How do you grip a surface covered in carboxylates? They are well hydrated, costly to bury without a partner, and at this site they are spread over helices and loops, with a few nonpolar side chains between them. Our target is the acyl carrier protein of a Myxococcales bacterium, and our binder is an antibody Fv.

Here is the target: MDIESVIEKIDRILVDEFELEPGDVVPEARLREDLELDSLDGMDLIVALEKELGVRVDEKELLRLKTVGEVHTFLRAALAERITA

And here is the starting design: VH: EVQLQESGPSLVKPSQTLSLTCSVTGDSITRHDLSWIRKFPGNKLEYMGYISRKGRTNYHPSLKSRISITRDTSKNQYYLQLNSVTTEDTATYYCARRTIYYWGQGTSVTVSS VL: DIVLTQSPATLSVTPGDSVSLSCRASQSVNSYLHWYQQKSHESPRLLIKYANTLESGIPSRFSGSGSGTDFTLSINSVETEDFGMYFCQQGKDSVITFGGGTKLEIK

Modelled complex:
């Protein structure tokens, strides 16, 4: 799965899980301030990401992320680790 | 599992207000957005609008003067009001999650004298 | 509003035929285009999301393609249970719109 396909899949998960406007899901968007996601949403995101991407997501690391772009970077790294492991 | 069920009158007279309920089981409505869609005779579908999990509404511009979407979180229900109906409002009405991948069963409404 | 134009309005086919249904958007919807089937007296059923992603439980004879403004739903070897209405729907912006539908009917 190439990098562009991973980013698209992450964005679709966000749109579907949280019923977001696709145009609002951009790398600079802030999860809490711009997308209005709270800590309960963070737990739902973890479940959705693990199901759809087949990776384990460290809850503490995910919940500290502030933007969509940070989520992209974190999950690409997590997926790359799974592949090399 | 989440279930959506529409209910309300099947017959409404012109100029009256159409009032429908969407009852939700299997999850709290405070965590999800809800859309109303209708299907006219002749198979035309119209997205009517939604209410967000925080209670904000967004309505199709052609309906914004007549439509109200509300909810009661204690009853886990959503409501559609459509004022000043005409025979052109005869349709099957559906509630659906905002992404609209998942629809209720629909309820048929006829507007007639 | 983003207008979705479906063509043809009606397809009359024999089971076993392969068909393609067209949906054209008045402006780009990127890949935020979804396909539904609706049979008489039923609610719409999601077939394809995001132009080409087959929904779980949908037969593999259904497929989708396209991006931007031109989209196609294909049914390889139509079966008798496939007859009914097919709608495209764009989810790019908050004013969701549907195509006018294509009726797939037995010849």
């Amino acid at each position: 799965m190439d990098i562009e396909s991973v980013i698209e899949k992450i964005d679709r998960i966000l749109v579907d899980e949280f019923e977001l406007e696709p145009g609002d899901v951009v790398p600079e968007a802030r999860l809490r301030e711009d997308l209005e996601l709270d800590s309960l949403d963070g737990m739902d995101l973890i479940v959705a990401l693990e199901k759809e991407l087949g990776v384990r997501v460290d809850e503490k690391e995910l919940l500290r992320l502030k933007t969509v772009g940070e989520v992209h970077t974190f999950l690409r790294a997590a997926l790359a680790e799974r592949i090399t492991a | 599992e989440v279930q959506l069920q529409e209910s309300g009158p099947s017959l409404v007279k012109p100029s009256q207000t159409l009032s429908l309920t969407c009852s939700v089981t299997g999850d709290s409505i405070t965590r999800h957005d809800l859309s109303w869609i209708r299907k006219f005779p002749g198979n035309k579908l119209e997205y009517m609008g939604y209410i967000s999990r925080k209670g904000r509404t967004n309505y199709h511009p052609s309906l914004k003067s007549r439509i109200s979407i509300t909810r009661d979180t204690s009853k886990n229900q959503y409501y559609l009001q459509l004022n000043s109906v005409t025979t052109e409002d005869t349709a099957t009405y559906y509630c659906a999650r905002r992404t609209i991948y998942y629809w209720g069963q629909g309820t048929s409404v006829t507007v007639s004298s | 509003d983003i207008v979705l134009t479906q063509s043809p309005a009606t397809l009359s086919v024999t089971p076993g035929d392969s068909v393609s249904l067209s949906c054209r958007a008045s402006q780009s919807v990127n890949s935020y285009l979804h396909w539904y089937q609706q049979k008489s007296h039923e609610s719409p059923r999601l077939l394809i999301k995001y132009a080409n992603t087959l929904e779980s439980g949908i037969p593999s004879r259904f497929s989708g393609s396209g991006s931007g403004t031109d989209f196609t739903l294909s049914i390889n070897s139509v079966e008798t249970e496939d007859f009914g209405m097919y709608f495209c729907q764009q989810g790019k912006d908050s004013v969701i719109t549907f195509g006018g539908g294509t009726k797939l009917e037995i010849k």

All structures are computed, and every effect on binding is a judgment from how a model rates the predicted interface, not a measurement. H: and L: mark the antibody's heavy and light chains, target residues have no prefix, and numbering is sequential along each chain.

At the start, H:R31, H:R53, H:R56 and H:R98 form salt bridges with D44, D41, E36 and E21, respectively. Several heavy-chain residues surround E19, while H:Y101, L:K49 and L:Y50 converge on D16. This design is the current lead, and each trial modifies whichever design holds that place.

Trial 1 combines H:R53V in CDR-H2 with L:K92Y in CDR-L3, and computed binding goes down. H:R53 lies against F18 and pairs with D41, whereas L:K92 only grazes E21 and P22. The variant cannot be placed reliably, but a short, neutral valine could not keep that salt bridge, which is a plausible cost.

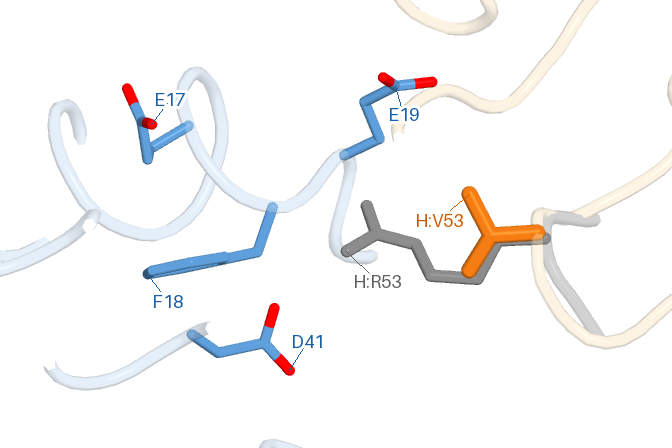
H:R53V is overlaid on the earlier pose near F18 and D41, with the old side chain gray, the new one orange and target residues blue. Each close-up shows one of several predicted models, with close polar atoms joined by dashes; a bond that most other predictions lack is treated as absent in the text.

Trial 2 makes H:D33R in CDR-H1 and L:G91S in CDR-L3. The pair outperforms the start in silico. H:D33 puts a negative charge beside E19; the arginine instead rests on E19 and E21 and forms a salt bridge with E21, which H:R98 gives up. L:S91 fits more closely against P22 than glycine does. Replacing repulsion with attraction is the likely explanation, though the two substitutions are not tested separately. Both go forward.

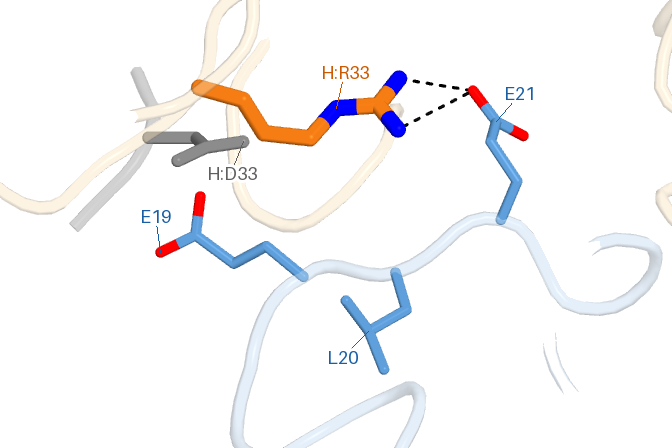
H:D33R is shown with E19, L20 and E21.

In trial 3, H:I100A in CDR-H3 and L:S31Y in CDR-L1 are predicted to strengthen binding. Neither side chain at H:100 makes steady target contact. L:S31 merely brushes R12, while the larger tyrosine reaches E4. The pose shifts, so that H:R98 pairs with D16 in place of the framework's L:K49, and L:Y32 gains V15. The benefit may come from the ring or from the rearrangement, and this becomes the current lead.

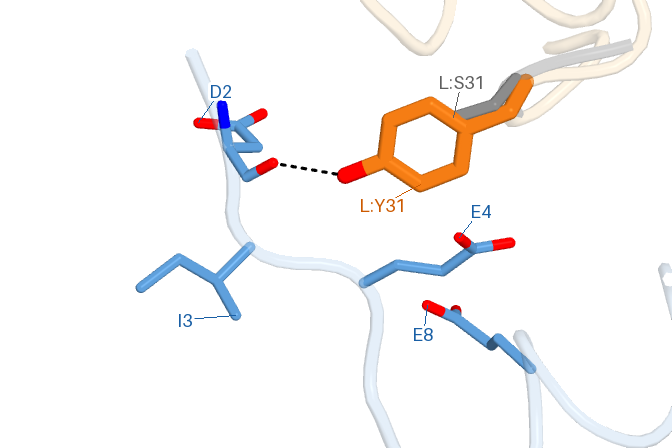
L:S31Y appears near E4 and E8, with the old binder overlaid on the new pose.

With trial 4, H:K54T in CDR-H2 plus L:Y31D, computed binding falls. H:K54 trades its salt bridge with D38 for a threonine hydrogen bond to E36, and L:D31 pairs with R12 instead of resting on E4. The binder moves, and H:H32 loses E19. Evidently a new salt bridge need not repay what is given up.

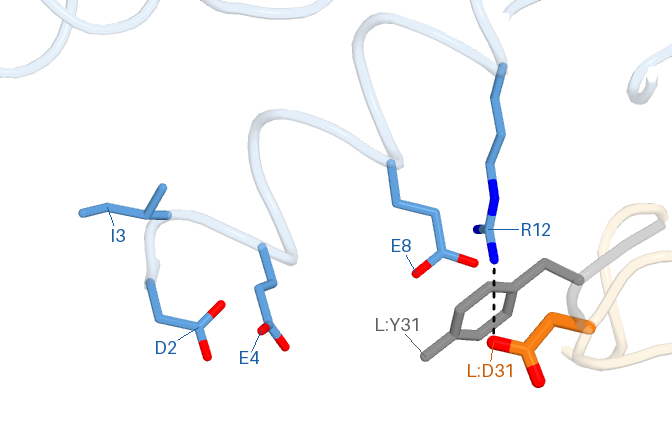
L:Y31D is shown with E4, E8 and R12.

Trial 5, L:Y32A in CDR-L1 with L:Y50F in CDR-L2, underperforms badly in silico. Alanine loses the tyrosine's packing against V15 and P22. Phenylalanine still lies on R12 and D16, and now V15, but has no hydroxyl to bond with D16. Uncovering a nonpolar patch and removing a hydrogen bond could both contribute.

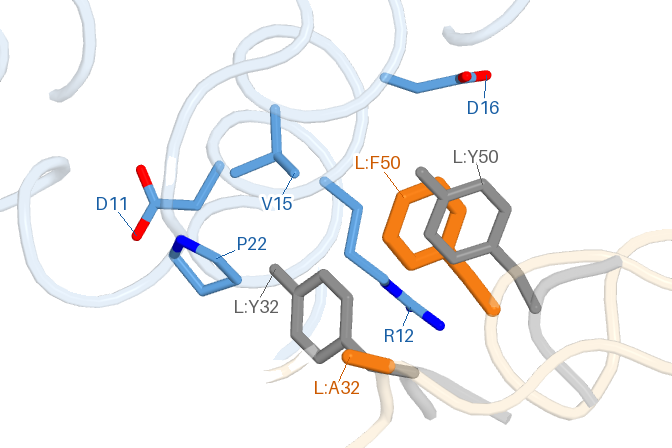
L:Y50F and L:Y32A are shown with R12, V15, D16 and P22.

Trial 6 brings H:K54L together with H:Y101Q in CDR-H3, and is predicted to weaken binding. Glutamine preserves the hydrogen bond to D16. Leucine sits against E36 and bonds to it through the backbone, but the D38 salt bridge from this position is gone, and the shifted pose separates H:H32 from E19. No single loss clearly explains the result.

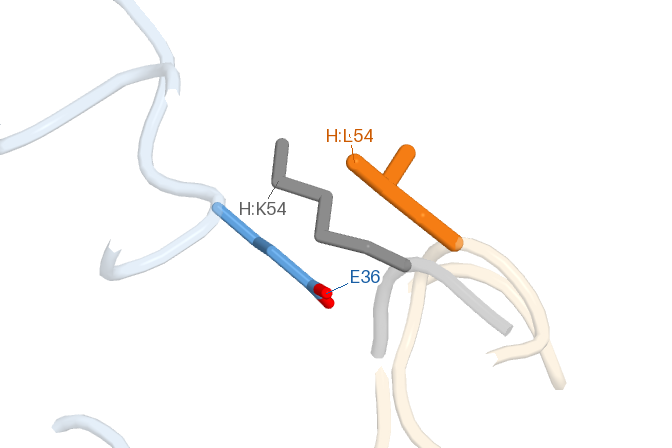
H:K54L appears beside E36, with the old binder overlaid on the new pose.

Trial 7 tests H:H32L in CDR-H1 with H:K54R. Computed binding drops sharply. In the current lead, these positions hydrogen-bond to E19 and pair with D38. Arginine keeps the charge, while leucine's side chain cannot hydrogen-bond, so suspicion falls on losing the histidine, though there is no dependable structure to check.

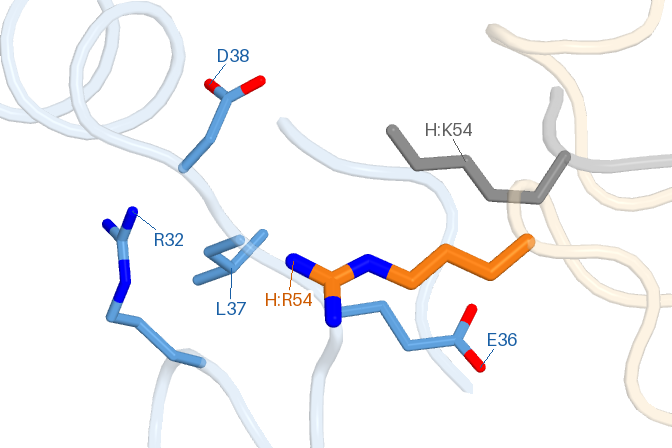
H:K54R is shown with E36, L37 and D38.

The substitutions in trial 8 are H:H32I, L:N30G and L:Y31S in CDR-L1, and L:S94N in CDR-L3; together they greatly underperform in silico. Isoleucine hardly reaches E19, losing the histidine's hydrogen bond, and L:30 stays marginal to E8. L:S31 exchanges packing on E4 for hydrogen bonds to E8 and R12, while L:N94 meets G23 and bonds to D24. These polar gains apparently cannot offset the losses, which include L:Y32's contact with V15.

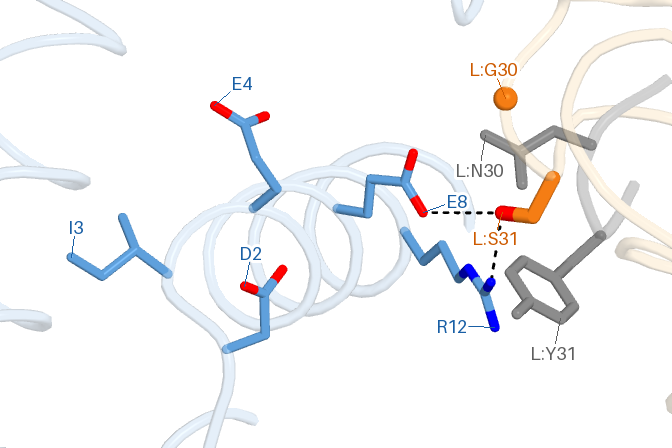
L:Y31S and L:N30G are shown with E4, E8 and R12.

Trial 9 pairs H:R31Y in CDR-H1 with H:Y101S, and predicted binding weakens greatly. The arginine's salt bridge to D44 disappears, leaving a tyrosine that only skims E19. Serine, much shorter than H:Y101, no longer reaches D16. Both carboxylates lose a partner, and either loss could matter.

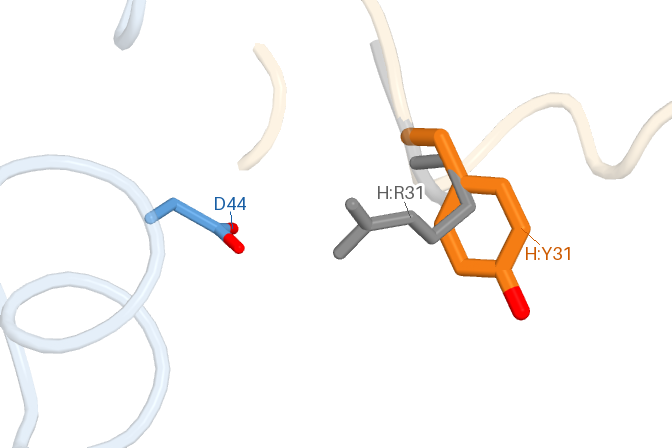
H:R31Y is shown with D44.

For trial 10, H:R98N in CDR-H3 with L:Y32F, computed binding goes far down. In the current lead, H:R98 bridges D16 and E19 and bonds to the backbone of D16. Asparagine has neither that reach nor that charge, whereas phenylalanine keeps a ring for V15 and P22. That suggests the arginine is the larger loss, but the variant's placement is uncertain.

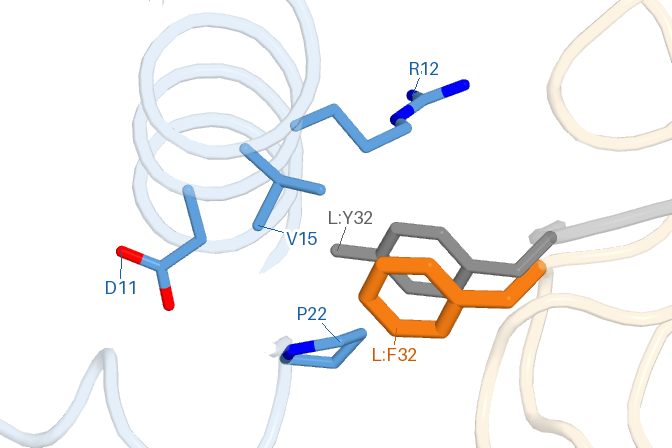
L:Y32F is shown with V15 and P22.

Trial 11 takes H:R98N with L:Y32D, and it too falls far behind in silico. Again no trustworthy pose emerges. Besides removing the arginine, it puts a carboxylate where a ring covers V15 and P22, probably a poor match for nonpolar neighbors.

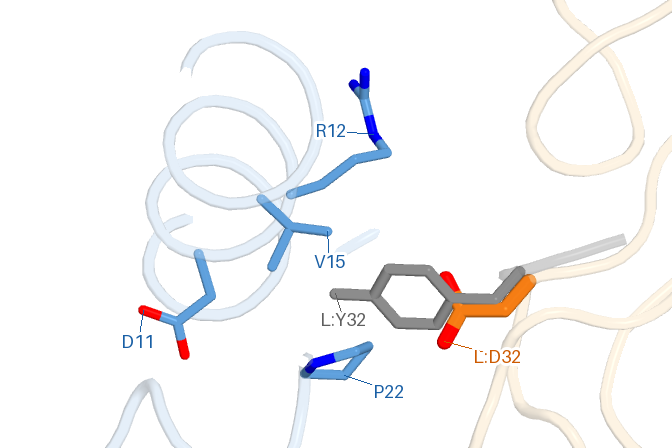
L:Y32D is overlaid on the earlier pose near D11, V15 and P22.

In trial 12, H:R53M and L:Y32F are predicted to weaken binding severely. Methionine is long but cannot replace the salt bridge to D41, and the new contacts are unresolved. Because L:Y32F has only appeared alongside the loss of an arginine, we cannot say whether its hydroxyl matters.

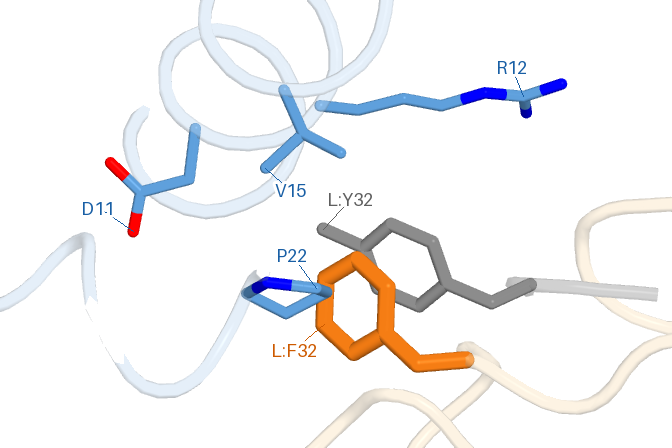
L:Y32F is shown with D11, R12, V15 and P22.

Trial 13 introduces L:Y50K and L:K92L, and computed binding plunges. L:Y50 lies across R12 and D16 and hydrogen-bonds to D16, while L:K92 scarcely meets P22. Lysine might seem suited to an acidic target, but here it removes the ring and may be repelled by R12. Without a reliable pose, that remains an inference.

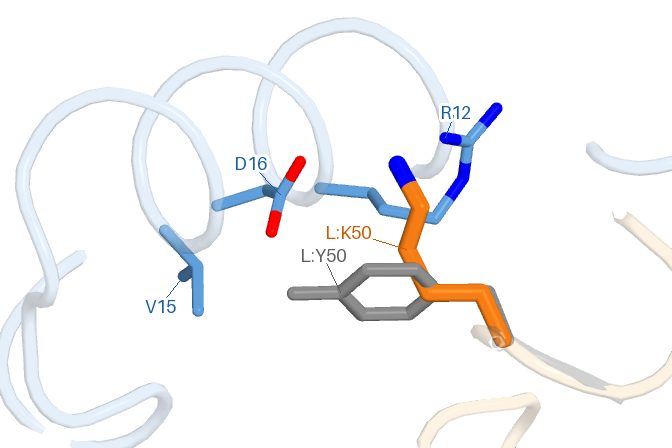
L:Y50K is overlaid on the earlier pose near R12, V15 and D16.

Trial 14 combines H:L34P in CDR-H1, H:Y101M and H:Y102R in CDR-H3, and the reversion L:S91G. Computed binding goes up. The local contacts do not explain it: H:34 and H:102 have no steady target contact before or after, methionine gives up the hydrogen bond to D16, and L:91 still only grazes P22. The pose shifts, however, and H:R31 gains a salt bridge with D38 and packing against L40 and D41, while H:H32 releases E19. Similar exchanges occur in trials 4 and 6, so these alone are unlikely to be the whole reason. All four substitutions enter the current lead.

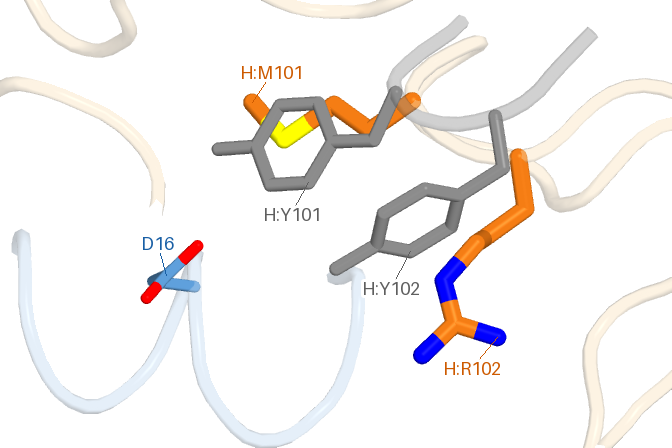
H:Y101M and H:Y102R are shown with D16.

Trial 15 makes H:S52T in CDR-H2, H:M101D, L:Y31S and L:S94N, and underperforms by a wide margin in silico. H:S52 hydrogen-bonds to E36, while the others lightly touch D16, R12 and E21, respectively. The variant has no well-defined pose. An aspartate near D16 may be repelled, or threonine's extra methyl may crowd E36.

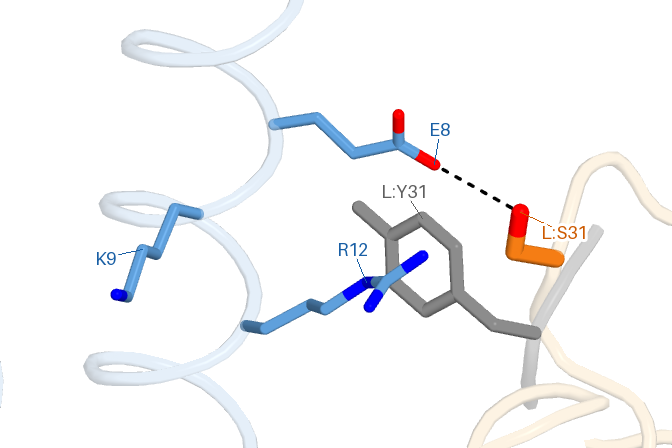
L:Y31S is shown with E8, K9 and R12.

Trial 16, H:S52D with H:R98K, is predicted to weaken binding greatly. The serine's hydrogen bond gives way to a carboxylate pressed against E36, like charge against like charge. Lysine retains the bond to the E19 backbone and the packing on E21, but loses arginine's bond to the L20 backbone and its packing on E19. Repulsion and the missing guanidinium may both hurt.

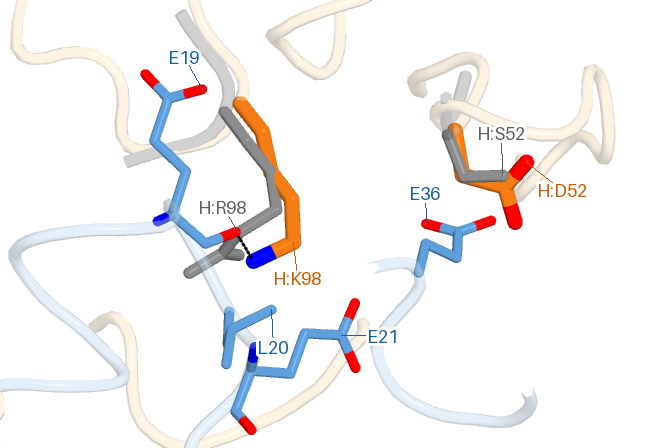
H:R98K and H:S52D are shown with E19, L20, E21 and E36.

In trial 17, we have H:R33A, H:Y50S in CDR-H2, L:Y50I and L:S94D, and computed binding falls steeply. H:R33 by now pairs with E36 and bonds to the backbones of F18 and L35. H:Y50 hydrogen-bonds to E21, and L:Y50 to D16. The replacements strip out those side chains and add an acid near E21. With no credible pose, we cannot divide the blame.

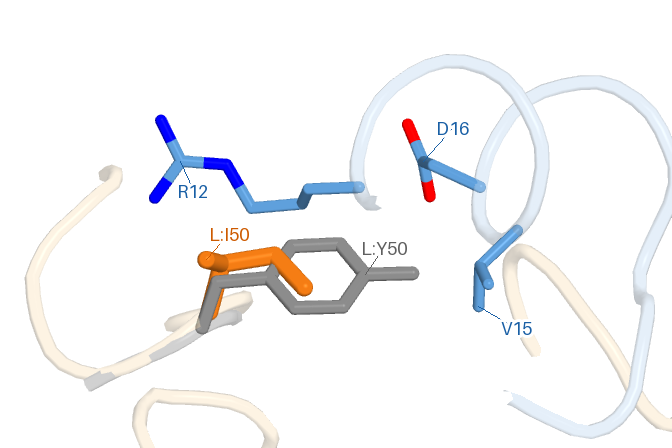
L:Y50I is overlaid on the earlier pose near R12, V15 and D16.

Trial 18 joins H:R53K to L:Y50D, and heavily underperforms in silico. H:R53 hydrogen-bonds with E36 and pairs with D41; lysine keeps the charge but offers fewer hydrogen-bonding directions. Aspartate would face D16 with a like charge where tyrosine donates a hydrogen bond. Both explanations are tentative, since the variant cannot be positioned with confidence.

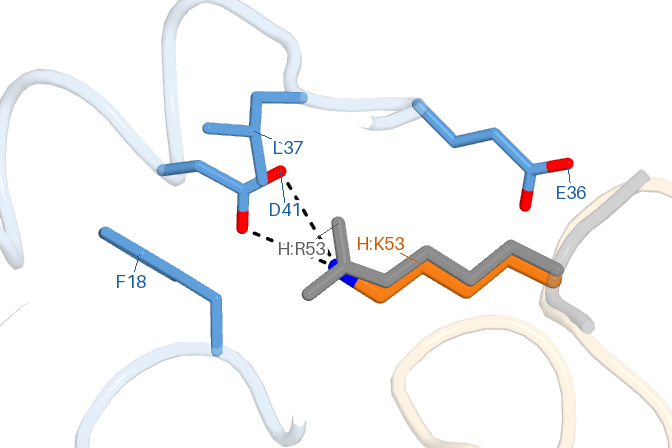
H:R53K is shown with F18, E36, L37 and D41.

The best design overall is the one from trial 14, which far outperforms the start in silico and has a confidently predicted interface. It carries H:D33R, H:L34P, H:I100A, H:Y101M, H:Y102R and L:S31Y.

Here is its sequence: VH: EVQLQESGPSLVKPSQTLSLTCSVTGDSITRHRPSWIRKFPGNKLEYMGYISRKGRTNYHPSLKSRISITRDTSKNQYYLQLNSVTTEDTATYYCARRTAMRWGQGTSVTVSS VL: DIVLTQSPATLSVTPGDSVSLSCRASQSVNYYLHWYQQKSHESPRLLIKYANTLESGIPSRFSGSGSGTDFTLSINSVETEDFGMYFCQQGKDSVITFGGGTKLEIK

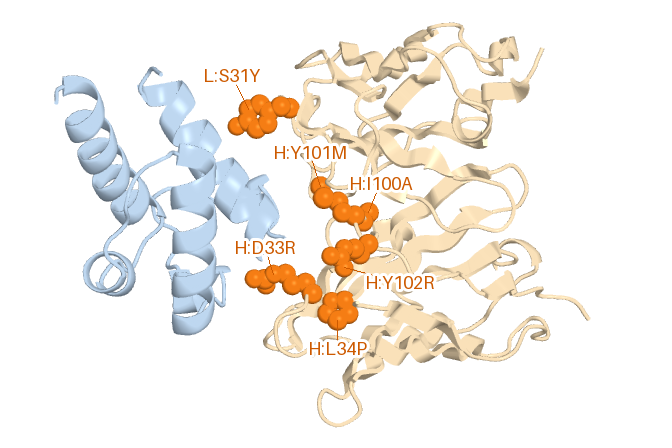
The whole complex is shown with the target pale blue, the binder pale orange and side chains that differ from the start as orange spheres.

So what does this target want? The predictions favor heavy-chain arginines that meet its carboxylates and exposed backbone: H:R31 at D38, D41 and D44; H:R33, H:R53 and H:R56 around E36; and H:R97 and H:R98 at E19. Between them they favor neutral hydrogen-bond donors, with a small H:S52 at E36, and H:Y50 and H:N58 at E21. On the light chain they favor aromatic rings, L:Y32 over V15 and P22 and L:Y50 across R12 and D16, with L:K49 supplying a charge for D16.

The predictions argue against placing acids beside the target's acids, removing those arginines or rings, and assuming that lysine can stand in for either. Because the substitutions always come in groups, these are preferences drawn from the pattern as a whole, and the effect of any single one remains an inference.